Q: An isoleucine sits among charged residues on a helix of the target, a YceI family protein from Cellvibrionales, and a nanobody is designed against that site.

The target sequence: MKKLFCAAALALAASGLNALEMDSSRSTLNITSVKNDRFAELFTFEKVAGSIDDASGKATIEIALDSINSGIEIRDERMRKYLFDTAQYKTANFVADVDLESVSALKAGEQQAVELKGELTLNGNTVPMVFQTQVTRLSGGELSVATVTPGFIDVTRHKLAPGIGKLRSLAGLNNISLAVPVTFSVIFK

The starting nanobody: EVQLVESGGGVVQPGGSLRLSCAASGSIFSLSAMAWYRQAPGKQRELVALIEIDGDTWSADSVKGRFTISRVNAKDTVYLQMNSLRPEDTALYYCYMLYDRGGRYGQYWGQGTLVTVSS

This is the structural model for those sequences.
Amino acid sequence: MKKLFCAAALALAASGLNALEMDSSRSTLNITSVKNDRFAELFTFEKVAGSIDDASGKATIEIALDSINSGIEIRDERMRKYLFDTAQYKTANFVADVDLESVSALKAGEQQAVELKGELTLNGNTVPMVFQTQVTRLSGGELSVATVTPGFIDVTRHKLAPGIGKLRSLAGLNNISLAVPVTFSVIFK
Amino acid sequence: EVQLVESGGGVVQPGGSLRLSCAASGSIFSLSAMAWYRQAPGKQRELVALIEIDGDTWSADSVKGRFTISRVNAKDTVYLQMNSLRPEDTALYYCYMLYDRGGRYGQYWGQGTLVTVSS
Repeated sequence: MKKLFCAAALALAASGLNALEMDSSRSTLNITSVKNDRFAELFTFEKVAGSIDDASGKATIEIALDSINSGIEIRDERMRKYLFDTAQYKTANFVADVDLESVSALKAGEQQAVELKGELTLNGNTVPMVFQTQVTRLSGGELSVATVTPGFIDVTRHKLAPGIGKLRSLAGLNNISLAVPVTFSVIFK
Repeated sequence: EVQLVESGGGVVQPGGSLRLSCAASGSIFSLSAMAWYRQAPGKQRELVALIEIDGDTWSADSVKGRFTISRVNAKDTVYLQMNSLRPEDTALYYCYMLYDRGGRYGQYWGQGTLVTVSS
């Protein structure tokens, strides 16, 4: 007697990730440097990573400090050496809690304003920081998170004023702003 | 008008030494950061060494301990002393000047001098 094997295809759950991961290739983070009170320039961090833990709602954004790009390579090396000290501090880290219930309820094309309250660790100093963001569910199921207004880093609270002073002196400037606007547009998948 | 003229390139055996020079024209040398870049065949141009207006220096990890950048402001000249040369140091070496002072900005490149390290 032949036994008929019903080959039931076992559907693997292909989408049960414990964390959303940032797509670094579609994610950007910029800072603004203002010199002599009137000359604003955008600098980009080329390597940004992060995750959202879908159990706890802990979001982490990790910024590779050596990935700074000001458009002037010598200035980037100055920032690595004199400002960030990337030989000692490889990353800056922002950690915040996210309301997973409201975010997970977004359907494709829907948006929600989200205030990210968290802490930025930069130069070994952890300081509270807040971002006003818009979260959008993309058609492919990814989350887009973009700042609506800049966040502001007070570099003195991160003990970076001496590094700013060195950069100012090398460039023969009267000042470089100690308040640093930050914007980002990141994709979690 | 700024012109940068490199010299001192050539062919050398592994373990040998070369000294590159770059003479700048114009009046802004002493107010400028000076650097050496290199570009090997099929590779992107890379920063090798940098000297600031105050004499502070930086060098890439690949050349640290072997290459020394220096400047003589009275001669408007920057130097690169290259010791313990390796075949992977073979490249076209460019002098570079950055003037970035008082909100004014200028980047200037030399034509390059070829260094060949052949075994």

How do they meet?

A: With each chain numbered sequentially, that residue is target Ile74, and binder Leu47, Leu50, Tyr96 and Leu98 gather around it. The structures and binding effects here are all computed from a modelled interface, not measured.

Q: Binder tyrosine 105, in CDR3, rests against target Ile72. Which way does binding move with a mutation to glutamate?

A: Nowhere; the prediction stays flat, so tyrosine remains. Glutamate only grazes Ile72, suggesting the ring is dispensable.

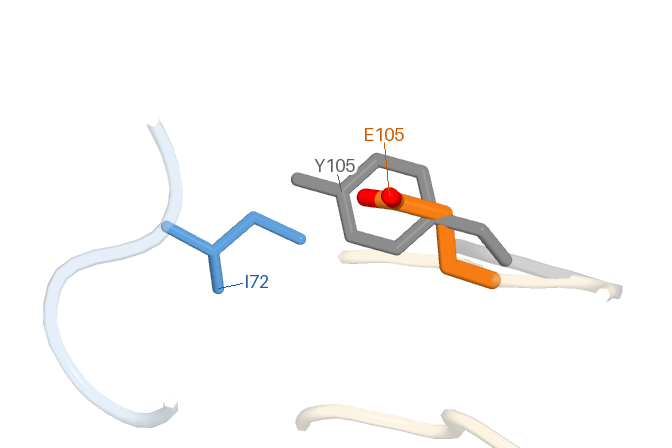
Tyrosine 105 to glutamate beside target Ile72, with the old side chain gray, the new one orange and target residues blue. Dashes in these pictures mark polar contacts in a single prediction; some don't hold up in repeat predictions, and the text doesn't count them.

Q: In CDR2, aspartate 54 forms a salt bridge with target Lys166. Any penalty for changing it to glutamine?

A: Yes, a predicted penalty. The neutral amide loses that bridge, and binder Asp56 loses its own to target Lys81, so charge pairing probably matters here.

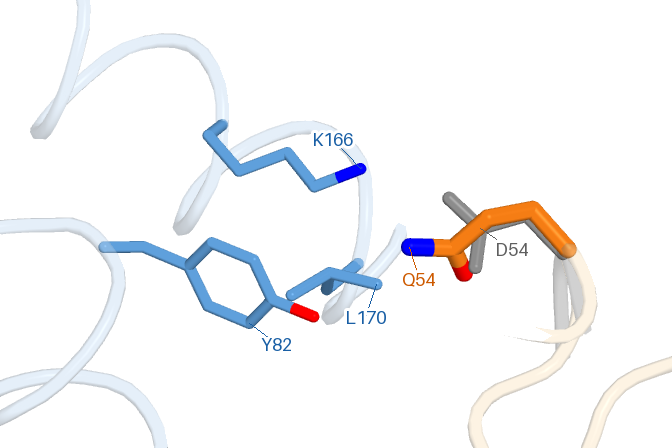
Aspartate 54 to glutamine near target Tyr82, Lys166 and Leu170.

Q: Does taking that same aspartate 54 to glycine give stronger binding than the working design's?

A: No, predicted binding weakens. Glycine makes no lasting contact, and binder Asp56 switches from target Lys81 to Lys166. Apparently each lysine is best served by its own carboxylate.

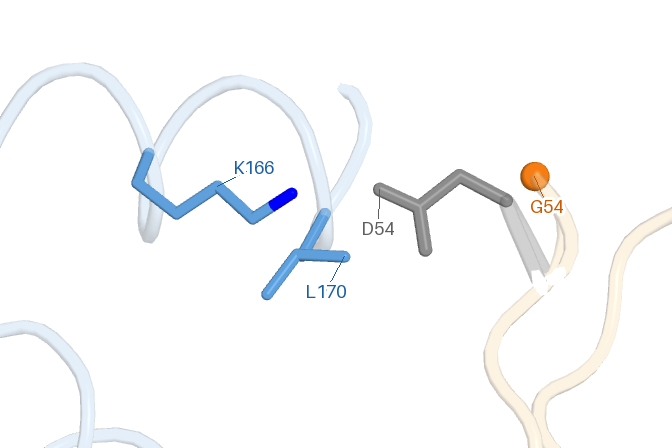
Aspartate 54 to glycine near target Lys166 and Leu170.

Q: Arginine 101, in CDR3, hydrogen-bonds to target Leu170's backbone and touches Ala171. Is binding preserved with isoleucine there?

A: No, it's predicted to fall. Isoleucine lies against target Gly172 instead. Its branched, nonpolar side chain may be a poor match for this stretch of backbone.

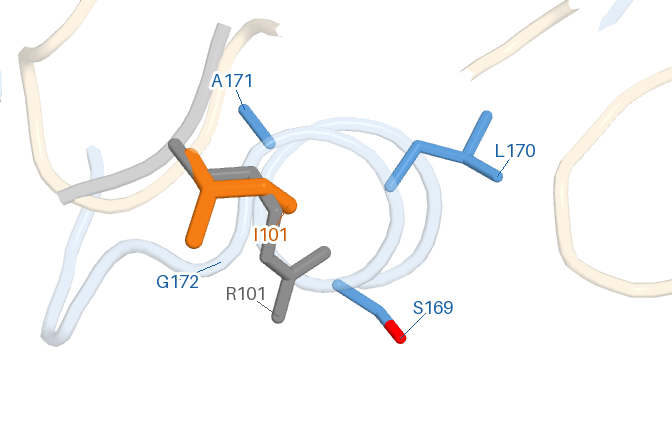
Arginine 101 to isoleucine beside target Ser169 through Gly172.

Q: Leucine 50, in CDR2, presses on target Ile74. How would binding shift with aspartate there?

A: It would be expected to weaken sharply. The nanobody can't be placed reliably, so there are no contacts to read, but burying a charge against isoleucine is probably costly.

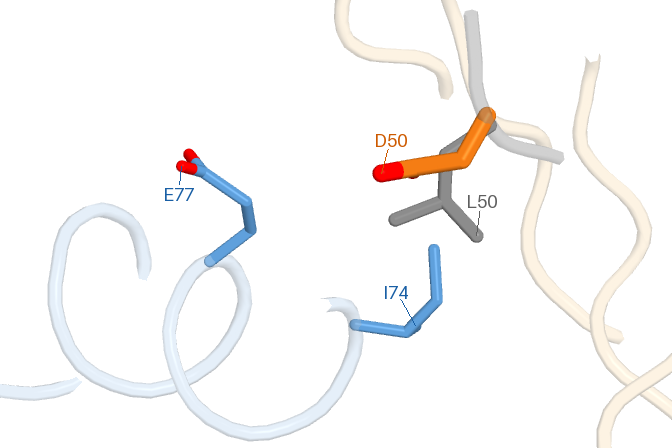
Leucine 50 to aspartate with target Ile74 and Glu77.

Q: Back at target Ile72, which direction does binding take with tyrosine 105 to lysine?

A: Downward, in the prediction. Lysine pairs with target Glu41 but approaches the target's Lys35 and Arg75. Since glutamate is tolerated, repulsion between positive charges is a likelier cause than losing the ring.

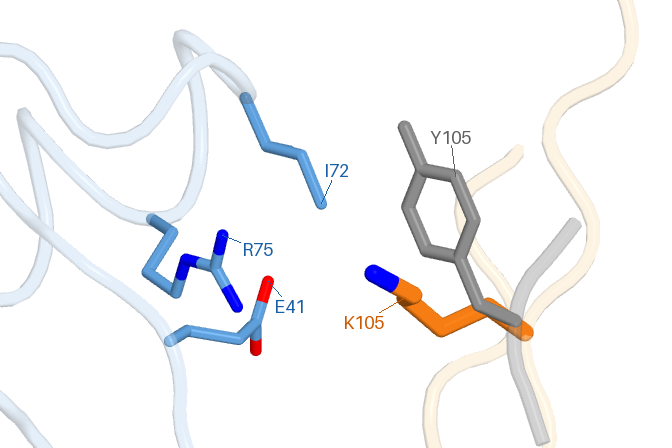
Tyrosine 105 to lysine among target Glu41, Ile72 and Arg75.

Q: Alanine 33, in CDR1, just brushes target Ile74 and Arg78. Any cost to making it valine?

A: Yes, a large predicted cost. No dependable binding arrangement emerges. Perhaps the space beside the helix is too tight for a branched side chain.

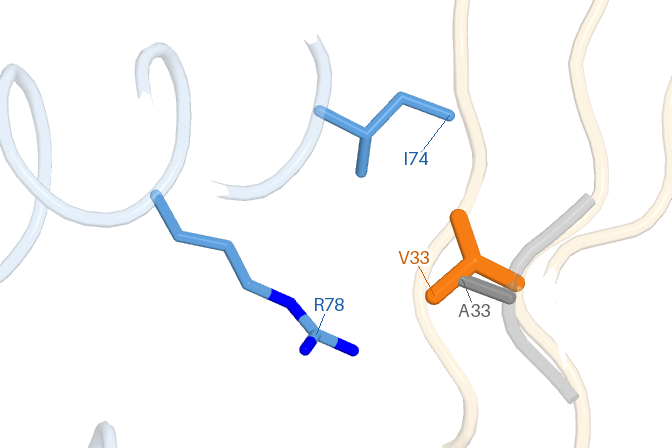
Alanine 33 to valine with target Ile74 and Arg78.

Q: Does arginine 101 to histidine, where arginine meets target Leu170 and Ala171, bring stronger binding?

A: Yes, stronger binding is predicted, and this variant becomes the working design. Histidine touches target Gly172, while binder Asp100 settles against target Ala171. Isoleucine also reaches Gly172, so that contact alone can't explain the gain; the neighbor's adjustment may contribute.

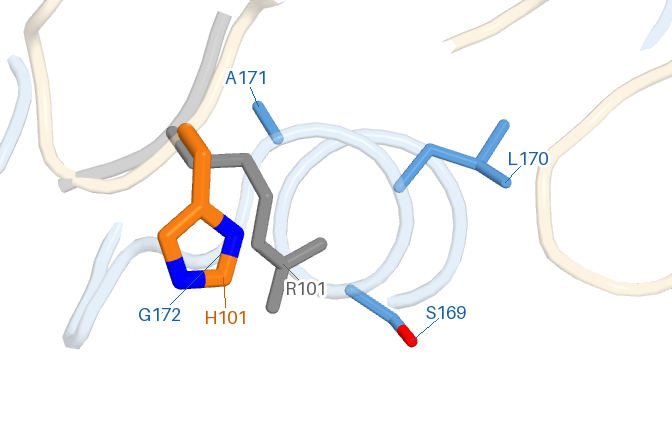
Arginine 101 to histidine beside target Ser169 through Gly172.

Q: Besides touching Ala171, binder Asp100 forms a salt bridge with target Arg78. Is binding preserved with aspartate 100 to glutamate?

A: Preserved and improved, by prediction, so glutamate is carried forward. It keeps the same partners. The extra methylene may let it reach them more comfortably, though the contacts don't settle that.

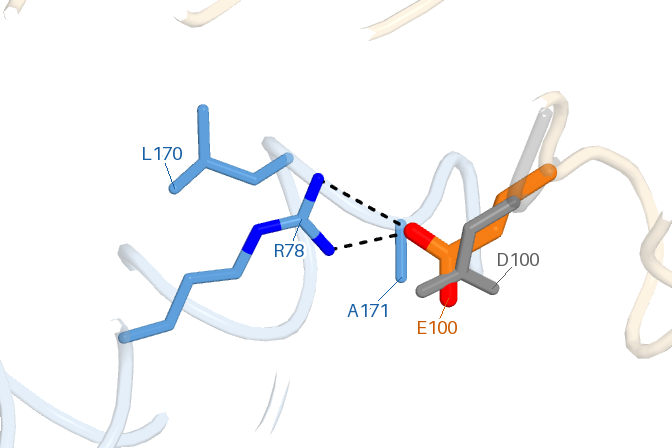
Aspartate 100 to glutamate near target Arg78, Leu170 and Ala171.

Q: In CDR3, Tyr96 leans on target Ile74 and Tyr105 on target Ile72. How would binding shift with tyrosine 96 to histidine plus tyrosine 105 to isoleucine?

A: No shift is expected, and neither is kept. Histidine hardly reaches Ile74, while isoleucine maintains the Ile72 contact. Neither tyrosine seems essential, although opposing effects could cancel.

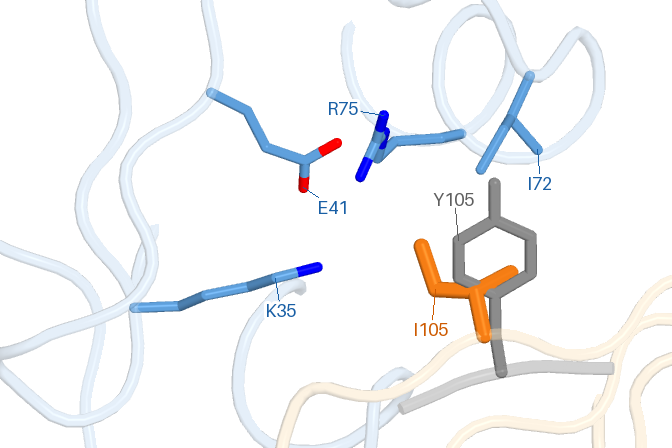
Tyrosine 105 to isoleucine among target Lys35, Glu41, Ile72 and Arg75.

Q: Binder Gly103 skims target Lys35, Asn36, Phe39 and Leu173. Where does binding go with glycine 103 to lysine, together with tyrosine 105 to threonine at target Ile72?

A: Downward, as computed. Lysine lies against Phe39, while threonine scarcely meets Lys35 and Ile72. Added positive charge near Lys35, lost loop flexibility or thinner packing could each be responsible.

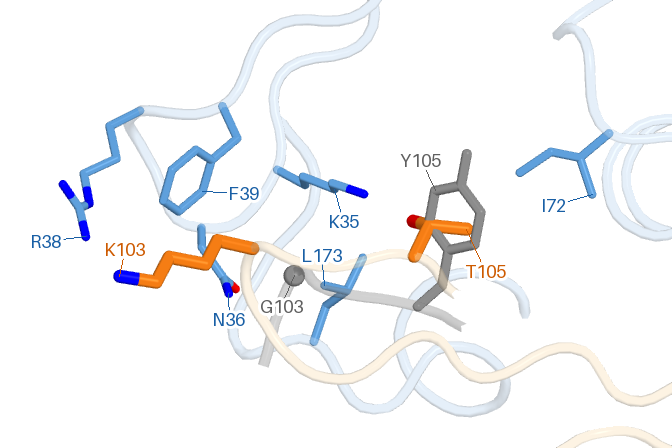
Glycine 103 to lysine and tyrosine 105 to threonine near target Lys35, Phe39 and Ile72.

Q: In the working design, His101 now only brushes target Ala171 and Gly172. Any penalty from histidine 101 to threonine?

A: Yes, one is predicted. Threonine holds no consistent contact. Like isoleucine, it branches close to the backbone, which may not suit this loop's shape.

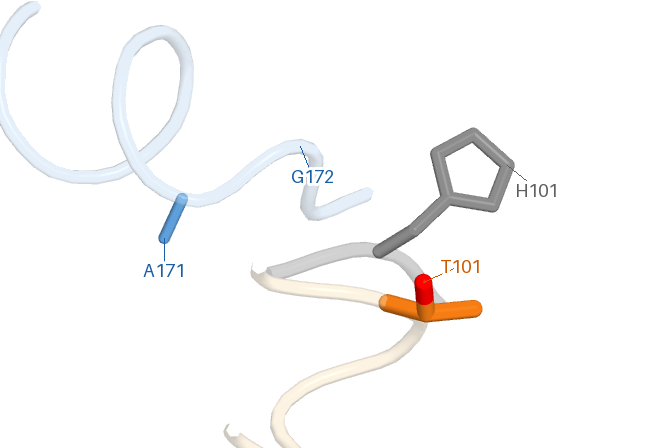
Histidine 101 to threonine beside target Ala171 and Gly172.

Q: Leucine 98, in CDR3, spans target Ile72 and Ile74. Does asparagine there strengthen binding?

A: No, modelled binding weakens greatly. Asparagine keeps Ile74 but loses Ile72. Although similar in size to leucine, its polar amide probably makes a poor partner for these hydrocarbon side chains.

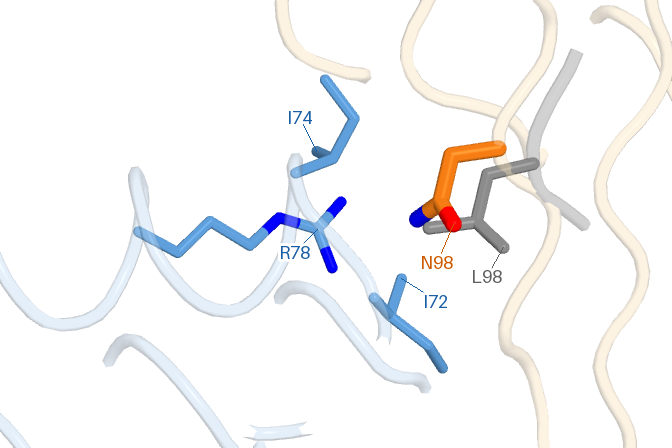
Leucine 98 to asparagine with target Ile72, Ile74 and Arg78.

Q: Glutamate 52, in CDR2, lies along target Arg78 and Leu170, forming a salt bridge with the arginine. Does binding hold up with methionine?

A: No, it's predicted to drop steeply, and the complex has no trustworthy arrangement. Methionine offers similar length without charge, which suggests the salt bridge is important.

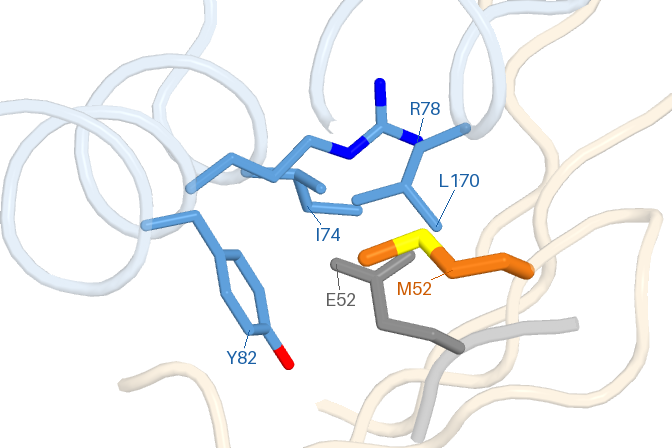
Glutamate 52 to methionine with target Ile74, Arg78, Tyr82 and Leu170.

Q: How would binding shift if the binder's contact with target Ile74 changed through leucine 50 to phenylalanine?

A: It would be expected to strengthen, and phenylalanine joins the working design. The ring keeps Ile74 and extends to target Glu77, while binder Arg104 meets target Phe39. Broader nonpolar coverage probably helps, consistent with aspartate's poor showing.

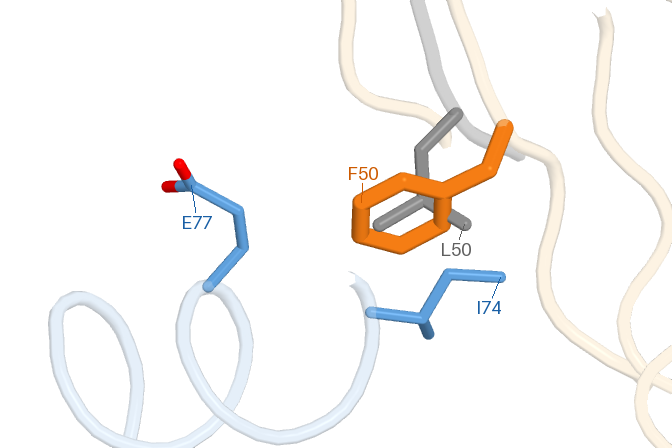
Leucine 50 to phenylalanine with target Ile74 and Glu77.

Q: Binder Glu52 still meets target Arg78 and Leu170, and binder Tyr105 target Ile72. Which way does binding move with glutamate 52 to aspartate plus tyrosine 105 to glutamate?

A: Upward in the prediction, and both are kept. Asp52 retains the Arg78 bridge and Leu170 contact, and binder Ile53 and Asp54 now touch Leu170 too. Glu105 touches Ile72 and bridges to target Lys35 and Arg75, despite target Glu41 nearby. The shorter acid may draw CDR2 closer. Glu105 alone makes no difference in the starting design, but the background has changed, so neither mutation can take sole credit.

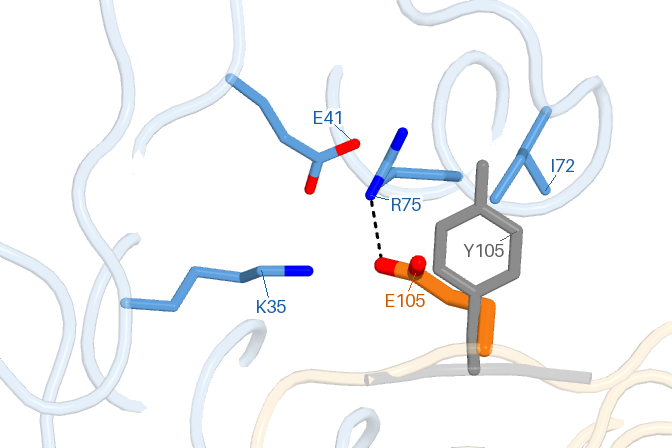
Tyrosine 105 to glutamate among target Lys35, Glu41, Ile72 and Arg75.

Q: In CDR2, Ile53 rests on target Leu170, and Trp58 both touches and hydrogen-bonds to target Glu77. Any penalty from isoleucine 53 to tyrosine with tryptophan 58 to phenylalanine?

A: Yes, a heavy predicted one. Tyrosine keeps Leu170 and hydrogen-bonds to target Ser169's backbone. Phenylalanine still touches Glu77 but has no ring NH to donate, and binder Asp56 loses its bridge to target Lys81. Lost polar contacts or tyrosine's bulk could be to blame.

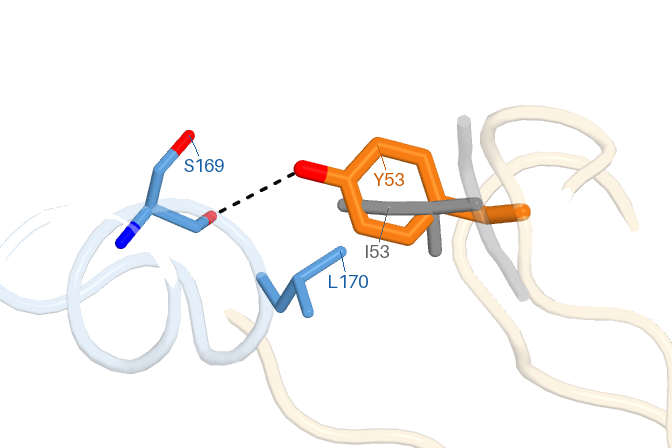
Isoleucine 53 to tyrosine beside target Ser169 and Leu170.

Q: Binder Asp52 and Glu100 both pair with target Arg78, and touch target Leu170 and Ala171 respectively. Does aspartate 52 to glutamate with glutamate 100 to aspartate outdo the working design?

A: No, computed binding weakens. Glu52 holds Arg78, but Asp100 leaves Arg78 and Ala171 for target Lys35, which loses its hydrogen bond to binder Gly103's backbone. Total charge is unchanged, so the reach of each acid seems to matter.

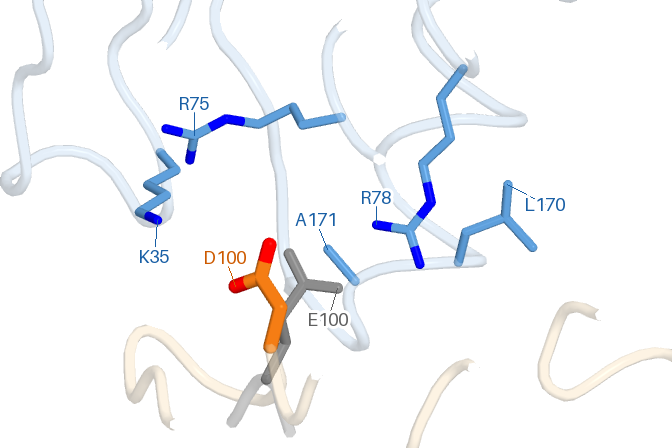
Glutamate 100 to aspartate near target Lys35, Arg75, Arg78, Leu170 and Ala171.

Q: Which design comes out best overall?

A: The one carrying Phe50, Asp52, Glu100, His101 and Glu105. It is predicted to bind far better than the start, with a confidently modelled interface.

Its sequence: EVQLVESGGGVVQPGGSLRLSCAASGSIFSLSAMAWYRQAPGKQRELVAFIDIDGDTWSADSVKGRFTISRVNAKDTVYLQMNSLRPEDTALYYCYMLYEHGGREGQYWGQGTLVTVSS

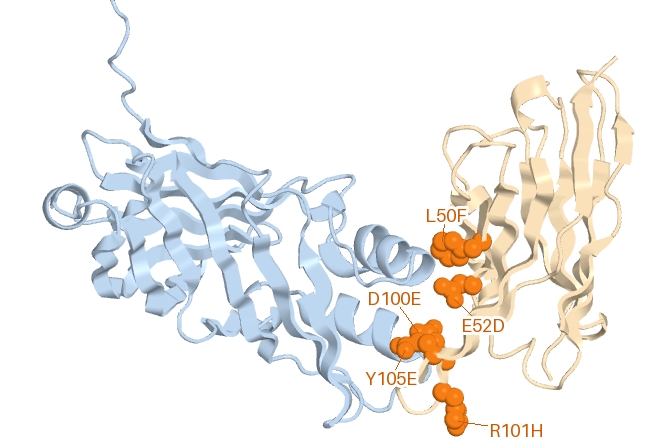
The whole final complex, with the target pale blue, the binder pale orange and side chains that differ from the start as orange spheres.

Q: So what does this target want from a binder?

A: The predictions favor a nonpolar center ringed by acids. Binder Phe50 and Leu98 cover the patch formed by target Ile74 and Ile72, with a small Ala33 alongside. Binder Asp52 and Glu100 share target Arg78, while binder Asp54 and Asp56 pair with target Lys166 and Lys81. Histidine is the preferred residue among those tried at binder position 101. Position 105 is more tolerant, and glutamate fits its basic neighbors.

The predictions argue against aspartate at binder position 50, asparagine at 98, valine at 33, removing the charge at 52 or 54, isoleucine or threonine at 101, and lysine at 105. They also favor keeping Ile53 and Trp58, though that evidence comes only from changing them together.